# Designing a minibinder against Nudix hydrolase YvcI

The target is Nudix hydrolase YvcI from Bacteroidota.

Target sequence: MNKEENKKVATLCVLKNKNRFLLLKRYNEPNKDKYVPVGGKLKYYESPKDGVIRETLEETGIIVKEPKFCGILTESSPTNYNWISYIFSNEIEYINPPISDEGKLEWIEYDKIKKIPTPLTDHHIYQFILQKKKFIINAEYDEDLNLLEMFEEISNSKIK

Starting binder: MELTPSQKRAIRRLEELKEEIKEGKISDPKDIMKKLAEIYPLAGDNEELRKEIETLFAKFQNIRRIENGEPPFLIIN

Predicted complex (target, then binder):
Amino acid sequence: MNKEENKKVATLCVLKNKNRFLLLKRYNEPNKDKYVPVGGKLKYYESPKDGVIRETLEETGIIVKEPKFCGILTESSPTNYNWISYIFSNEIEYINPPISDEGKLEWIEYDKIKKIPTPLTDHHIYQFILQKKKFIINAEYDEDLNLLEMFEEISNSKIK
Amino acid sequence: MELTPSQKRAIRRLEELKEEIKEGKISDPKDIMKKLAEIYPLAGDNEELRKEIETLFAKFQNIRRIENGEPPFLIIN
């Protein structure tokens, strides 16, 4: 059996207003039915900043001119789920959530994130973003995509 | 101001897209918006080019919103 998956590269934009994030409840895998930041695969000709601007505009119609870089998440598993994600944030004004083909956009208050389906890695990422701490996080999964470990390189610490 | 190579590409791609729209080679607002989103980061800090792309994007975004039964976004001058 031939497994020839390279890591896929994505950009994510954590859109913020006051005490809430604009998150996407995904229609499709990966992370189907979970709330995630908007984003998508980086095109081969794009810098991460250009890619996150494009993906945010494409997915939401929201213009982010100067997204703030937050960190990098590397996800590793023995399956084809293998990602490098460049994570940005941007403060935006409130808008009614637009319609998206990729999922349902919803404003989610910070204190309610633990009460909705959210990737386990994302809980930690949001805390880093709110504390304004840059990160390089390595996450490891088993063959069933259970999260085994998260390690943060800048602080040299295990966070899960 | 002198245009960067990326900004020159943005202008060229935007002109090509406008011609495709005029010729009827692309008409679906969703497809047009996707191409505009691809061009937009290439504008960099060129505000005239940014505004031109934003205006055209908003036009097709409003068409799509009306098709979906939503009110159009307000245009603020």

All structures and binding outcomes here are computed predictions, with no measurement behind them.

## The helical face around target L57

The first variant changes the binder's R to M at position 13, A to Q at 37, R to Q at 50 and F to I at 57. R13 grazes target Y45, A37 packs against target L57 and E58, R50 lies on target K65 and pairs with E66, and F57 covers target L57 and G61. Predicted binding is much weaker than at the start, with no reliable pose. Glutamine may crowd the alanine's space, though any of the edits could contribute.

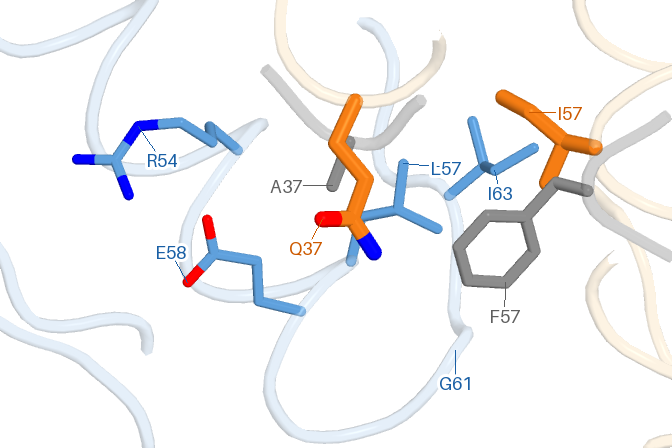
A to Q at 37 and F to I at 57 near target L57, E58 and G61, with old side chains gray, new ones orange and target residues blue. In every panel, a dashed line is a polar contact in that particular model; a bond that most other predictions lack is treated as absent in the text.

The next variant makes R to L at position 50 and F to Y at 57, again altering the contacts with target K65 and E66 and with target L57 and G61. It scores below the starting design and has no dependable placement. Leucine cannot form the salt bridge, and tyrosine's hydroxyl may lack room or a partner.

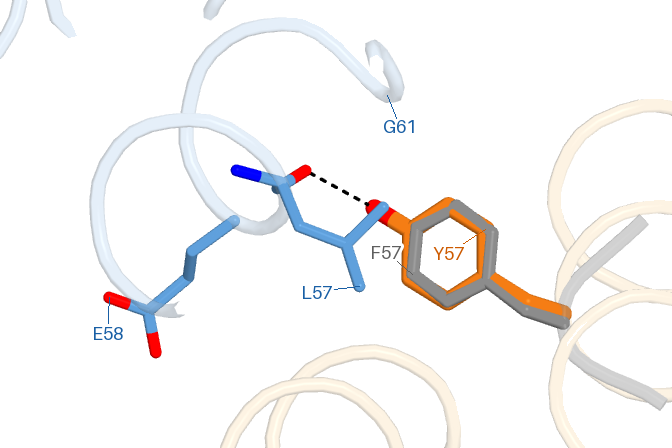
F to Y at 57 beside target L57, E58 and G61.

Four edits come together: K to H at position 34, P to L at 41, E to R at 54 and E to D at 70. K34 forms a salt bridge with target E58, P41 nestles against target D50, I53 and R54, E54 touches target I63, and E70 touches target I99. The set is predicted to impair binding severely, leaving the pose uncertain. Lost charge pairing and extra bulk at 41 are both plausible causes.

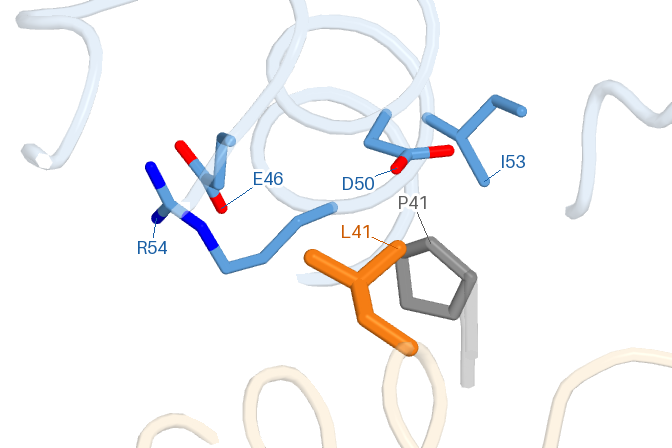
P to L at 41 among target D50, I53 and R54.

Another variant combines R to Y at position 13, A to S at 37, Y to D at 40 and P to S at 41. Y40 lies across target I53, L57 and I63, flanked by A37 and P41 on the same target helix, while R13 only skims Y45. It scores far below the starting design, without a settled pose. Putting polar and charged groups against this largely nonpolar patch probably costs packing.

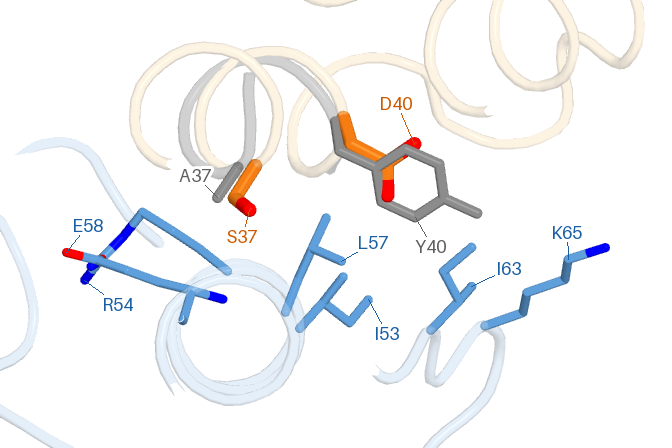
Y to D at 40 and A to S at 37 near target I53, L57 and I63, with the variant overlaid on the earlier pose.

The edits R to F at position 50 and N to V at 68 replace the partner of target K65 and E66 and a residue with no steady contact. Predicted binding is weaker, and no clear pose emerges. Losing the E66 salt bridge is a possible explanation, although valine's poor fit to helices could also matter.

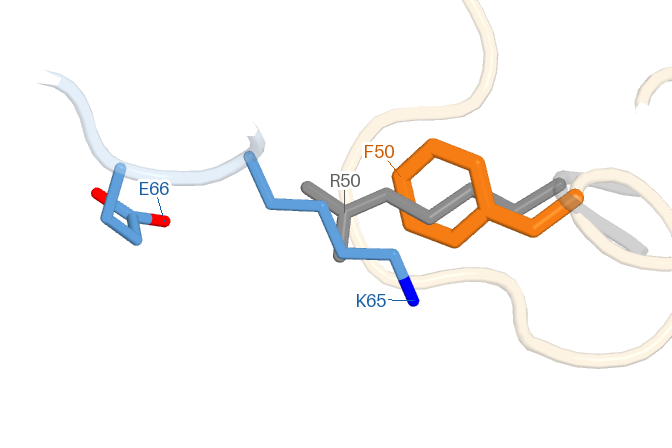
R to F at 50 next to target K65 and E66.

## The binder's tail and the neighboring helix contacts

This variant makes L to A at position 36, E to W at 70, F to Q at 73 and I to T at 76. Of the old residues, only E70 has a steady contact, with target I99. The combination is predicted to improve binding and becomes the best design so far. The pose shifts: W70 packs on I99, Q73 reaches target P98, T76 brushes target I63, and A36 makes no steady contact. Better coverage of the P98–I99 loop is a likely benefit, but no edit can be credited alone.

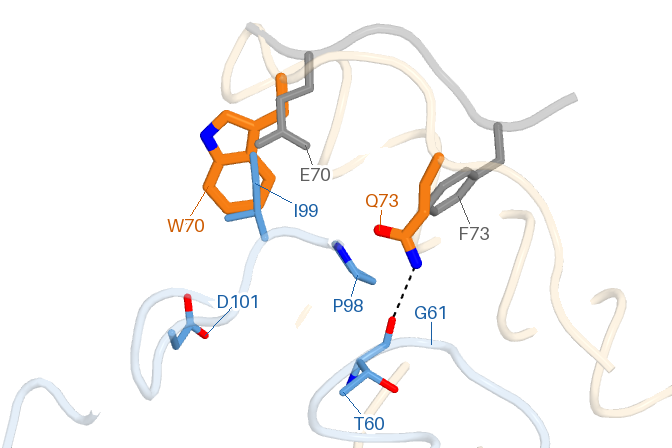
F to Q at 73 and E to W at 70 near target P98 and I99, with the old binder overlaid on the new pose.

With those four edits carried forward, P to Y at position 41 is paired with Q to F at 73. The proline sits against target D50, I53 and R54, and the glutamine against P98. Predicted binding is far weaker, with no reliable pose. The starting design is placed confidently with F73, so suspicion falls more on the large ring at 41.

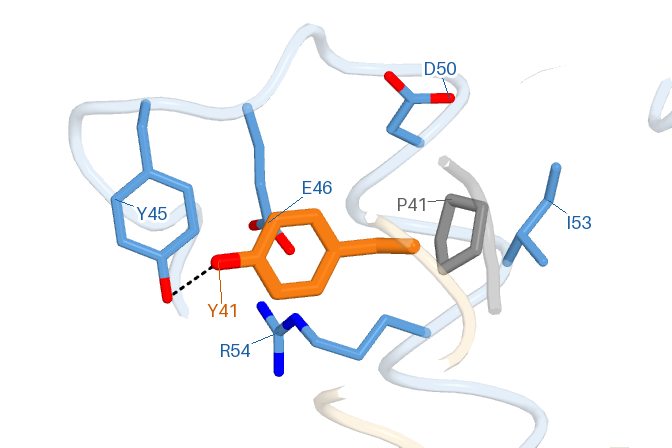
P to Y at 41 beside target D50, I53 and R54.

A variant confined to the binder's second helix makes K to S at position 34, A to V at 37, E to D at 38 and P to I at 41. K34 and A37 touch target E58, E38 forms a salt bridge with target K43, and P41 meets D50, I53 and R54. It scores far below the best design so far and cannot be placed with confidence. Branched side chains may crowd this face, while aspartate may fall short of K43.

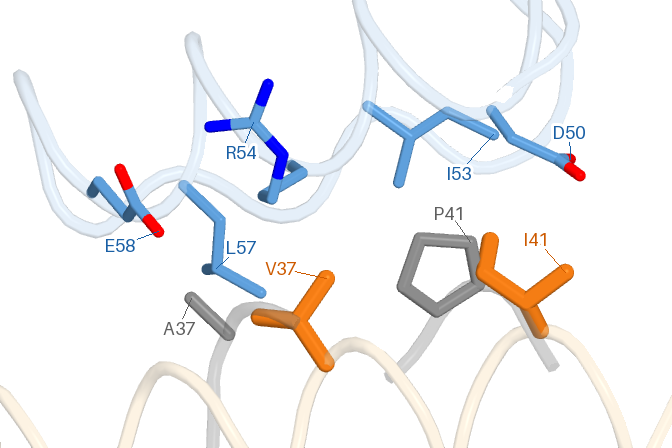
A to V at 37 and P to I at 41 along target I53, R54, L57 and E58.

Next come F to L at position 57, where the ring covers target L57 and G61, and Q to D at 73, which touches target P98. Together they are predicted to impair binding. The binder's new leucine keeps target L57 but loses G61, and D73 has no steady contact. In the shifted pose, binder A37 leaves target E58, Y40 leaves target L57, R64 loses its salt bridge to target D101, and E38 nears the like-charged E58. New salt bridges from binder R50 to target E66 and binder E54 to target K65 apparently do not compensate.

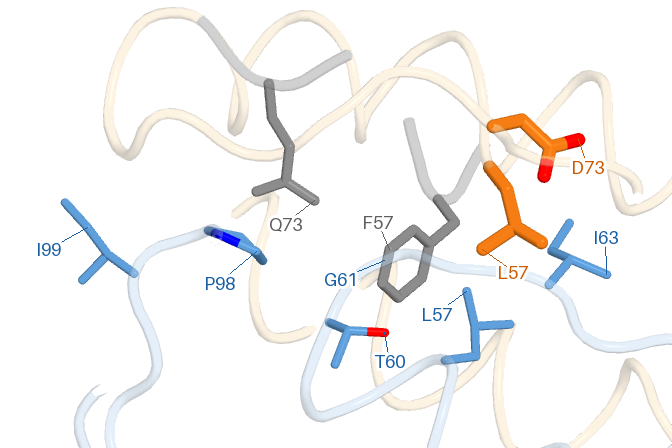
F to L at 57 and Q to D at 73 near target L57, G61 and P98.

In the tail, P to T at position 71 and N to R at 77 replace residues that only graze target I99 and K65, respectively. Predicted binding is weaker. Neither new residue makes a steady contact, and although binder R50 gains packing on K65, W70 and Q73 come away from target I99 and P98. The proline may help hold the tail in shape.

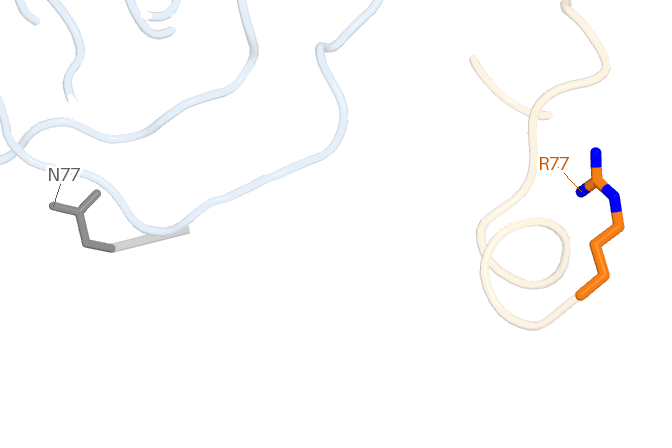
N to R at 77, with the old binder overlaid on the new pose and no target residue near enough to draw.

## Contacts from target D50 to G61

The edits K to G at position 34 and P to K at 41 replace the contacts with target E58 and with D50, I53 and R54. This variant scores far below the best design so far, and its pose is unresolved. Glycine removes a side chain and may loosen the helix. Lysine could in principle pair with D50, but it would also approach the positive R54.

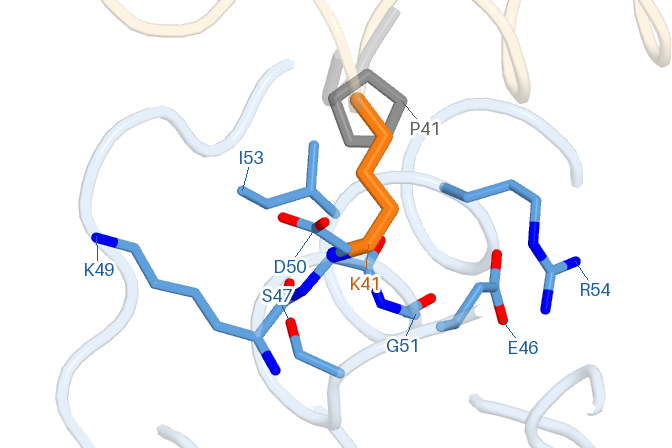
P to K at 41 near target D50, I53 and R54, with the variant overlaid on the earlier pose.

Histidine enters at two sites, through F to H at position 57 and R to H at 64. F57 rests on target L57 and G61, and R64 pairs with target D101. The pair is predicted to impair binding greatly, with no dependable pose. Histidine is more polar than phenylalanine and, unlike arginine, mostly uncharged, so it probably serves neither role well.

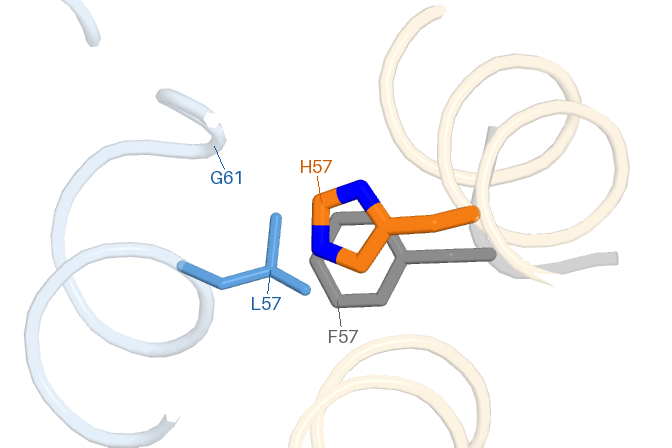
F to H at 57 beside target L57 and G61.

Another variant makes E to Q at position 38, P to V at 41, R to K at 64 and L to M at 74. E38 and R64 pair with target K43 and D101, P41 lies against D50, I53 and R54, and L74 skims target I95. Predicted binding is much weaker, and no firm pose is found. Although the edits look mild, glutamine gives up the charge that suits K43, and valine may not reproduce proline's fit.

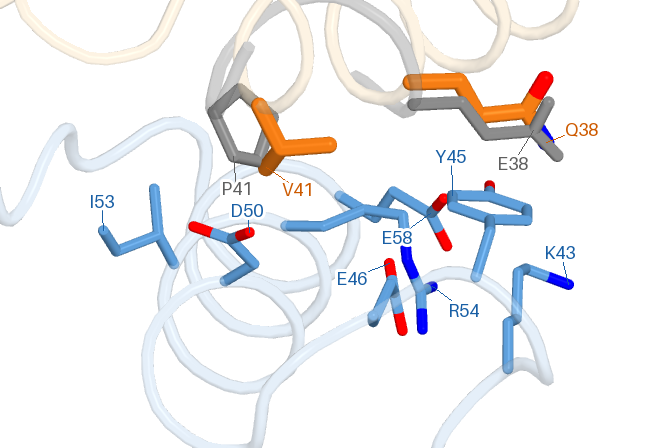
P to V at 41 and E to Q at 38 near target K43, D50, I53 and R54.

The next edits are M to I at position 33, which has no steady contact, and Q to F at 61, which lightly touches target T60 and G61. The variant scores above the best design so far and replaces it. Binder F61 now packs on T60 and G61, while I33 remains without a steady contact. Binder I75 also settles against target G61 and I63, and R50 against K65. Glycine leaves the backbone exposed, which likely suits a flat ring, though I33 may help indirectly.

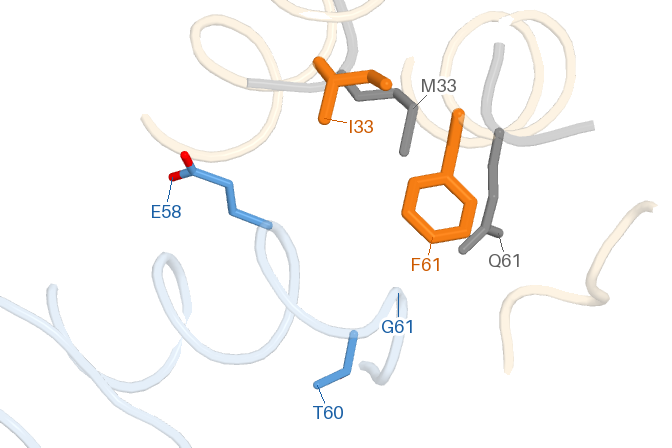
Q to F at 61 and M to I at 33, with target E58, T60 and G61.

On that design, K to E at position 34 and F to L at 61 alter the packing on target E58 and on T60 and G61. Predicted binding is far weaker. Binder E34 still touches E58 but brings negative charges together, and L61 makes no steady contact. Repulsion and lost ring packing probably both count.

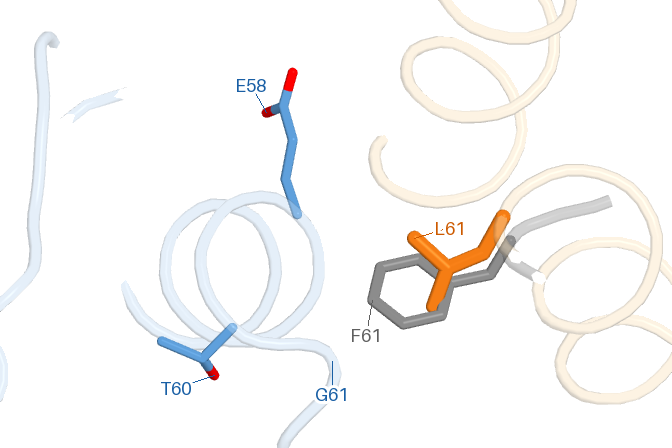
F to L at 61 near target E58, T60 and G61.

## Target I63, K65 and the loop at D101

The binder's third helix receives E to L at position 54 and N to K at 68. E54 lies against target I63, and N68 has no steady partner. These edits are predicted to improve binding, and both are kept in the new best design so far. Binder L54 packs on target L57 as well as I63, K68 forms a salt bridge with target D101, and binder R65 gains a hydrogen bond to the backbone of target I99. Each edit plausibly matches its surroundings better, one nonpolar and the other acidic, but their shares cannot be separated.

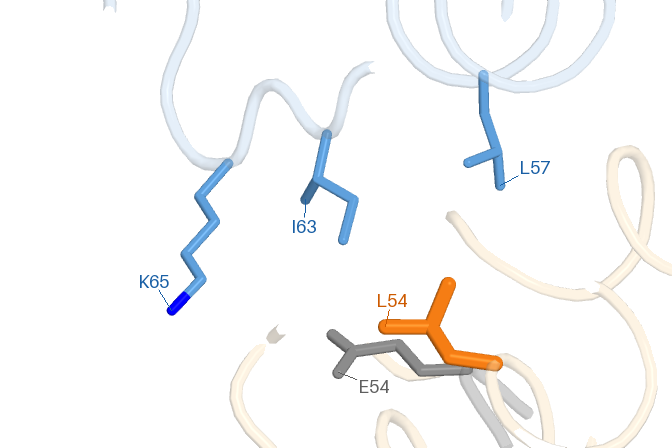
E to L at 54 among target L57, I63 and K65.

A further variant makes R to K at position 50, F to Q at 61, W to N at 70 and N to H at 77. R50 packs on target K65 despite their like charges, F61 covers T60 and G61, W70 lies on I99, and N77 grazes I63 and K65. It scores far below the best design so far. Binder K50 and Q61 make no steady contacts, while N70 and H77 keep their predecessors' partners. The hydrogen bonds from binder R65 and Q73 to the backbone of target I99 and T60 vanish, as does I75's packing on G61. Removing both rings probably loosens this end of the interface.

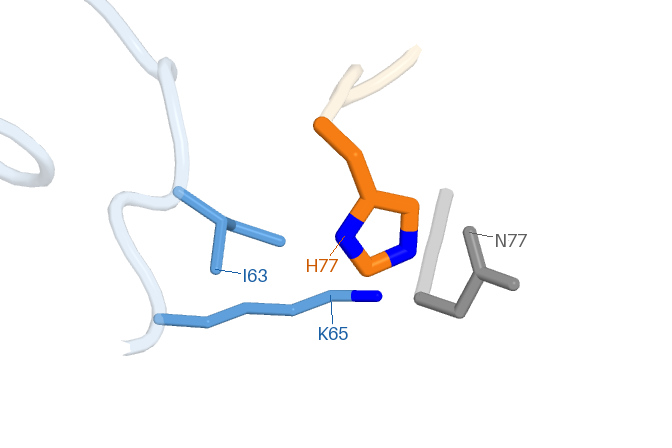
N to H at 77 near target I63 and K65, with the old binder overlaid on the new pose.

## The patch around target K43 and R54

This variant combines E to D at position 38, Y to R at 40, P to K at 41 and L to I at 42. E38 pairs with target K43, packs on R54 and hydrogen bonds to Y45. Y40 covers target I53, L57 and I63, P41 meets D50, I53 and R54, and L42 brushes D50. Predicted binding is much weaker, with no reliable pose. Long, positive side chains likely suit neither the nonpolar patch nor the neighborhood of R54.

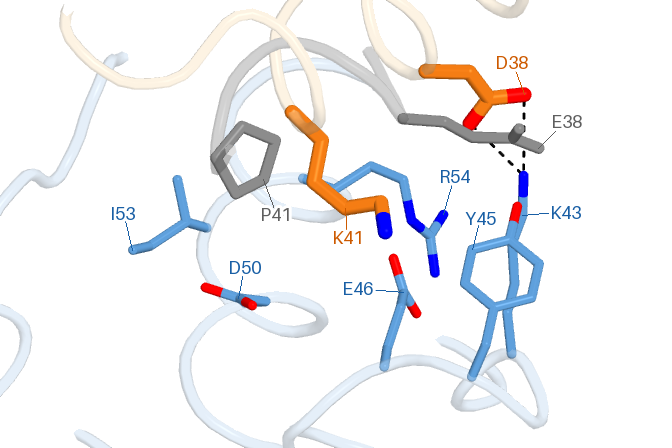
P to K at 41 and E to D at 38 near target K43, Y45, D50 and R54.

The edits A to I at position 37 and E to R at 38 replace a small contact with target E58 and the acid that engages K43, Y45 and R54. They are predicted to impair binding severely, and the pose is uncertain. Arginine probably repels K43 and R54, while isoleucine may be too bulky.

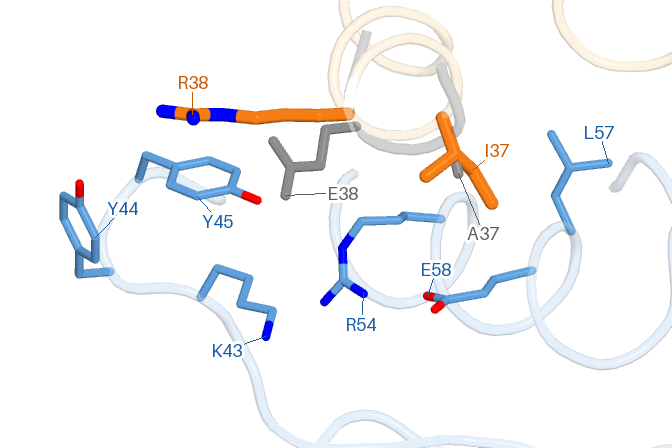
E to R at 38 and A to I at 37 near target K43, Y45, R54 and E58.

## What the target favors

The best design overall is the one that gains L54 and K68, on top of I33, A36, F61, W70, Q73 and T76. It scores far above the start, and its interface is predicted with confidence.

Best design: MELTPSQKRAIRRLEELKEEIKEGKISDPKDIIKKAAEIYPLAGDNEELRKEILTLFAKFFNIRRIEKGWPPQLITN

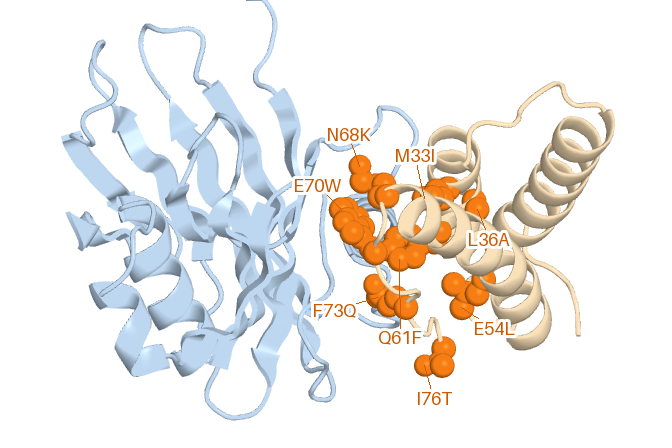
The complete complex, with the target pale blue, the binder pale orange and side chains that differ from the start as orange spheres.

The predictions favor a nonpolar center, with binder Y40 and L54 against the patch of target I53, L57 and I63, and phenylalanines at binder positions 57 and 61 around target G61. Beside it, they favor compact A37 and P41 against the target helix. Every variant that replaces either scores far lower, though always with other edits present.

At the rim, they favor matched charges: binder E38 toward target K43 and R54, K34 beside target E58, and R64 and K68 toward target D101. Binder R50 stays, since no variant replacing it scores higher, although its contact with the like-charged target K65 does not explain why. The tail extends the interface, with W70 on target I99, Q73 at T60 and P98, and I75 on G61, and P71 may support its shape.

The predictions argue against bulk at binder positions 37 and 41, charge at 40, an acid at 34, a shortened, neutral or positive side chain at 38, and giving up either phenylalanine. Because every variant carries several edits, these preferences are inferences about individual positions.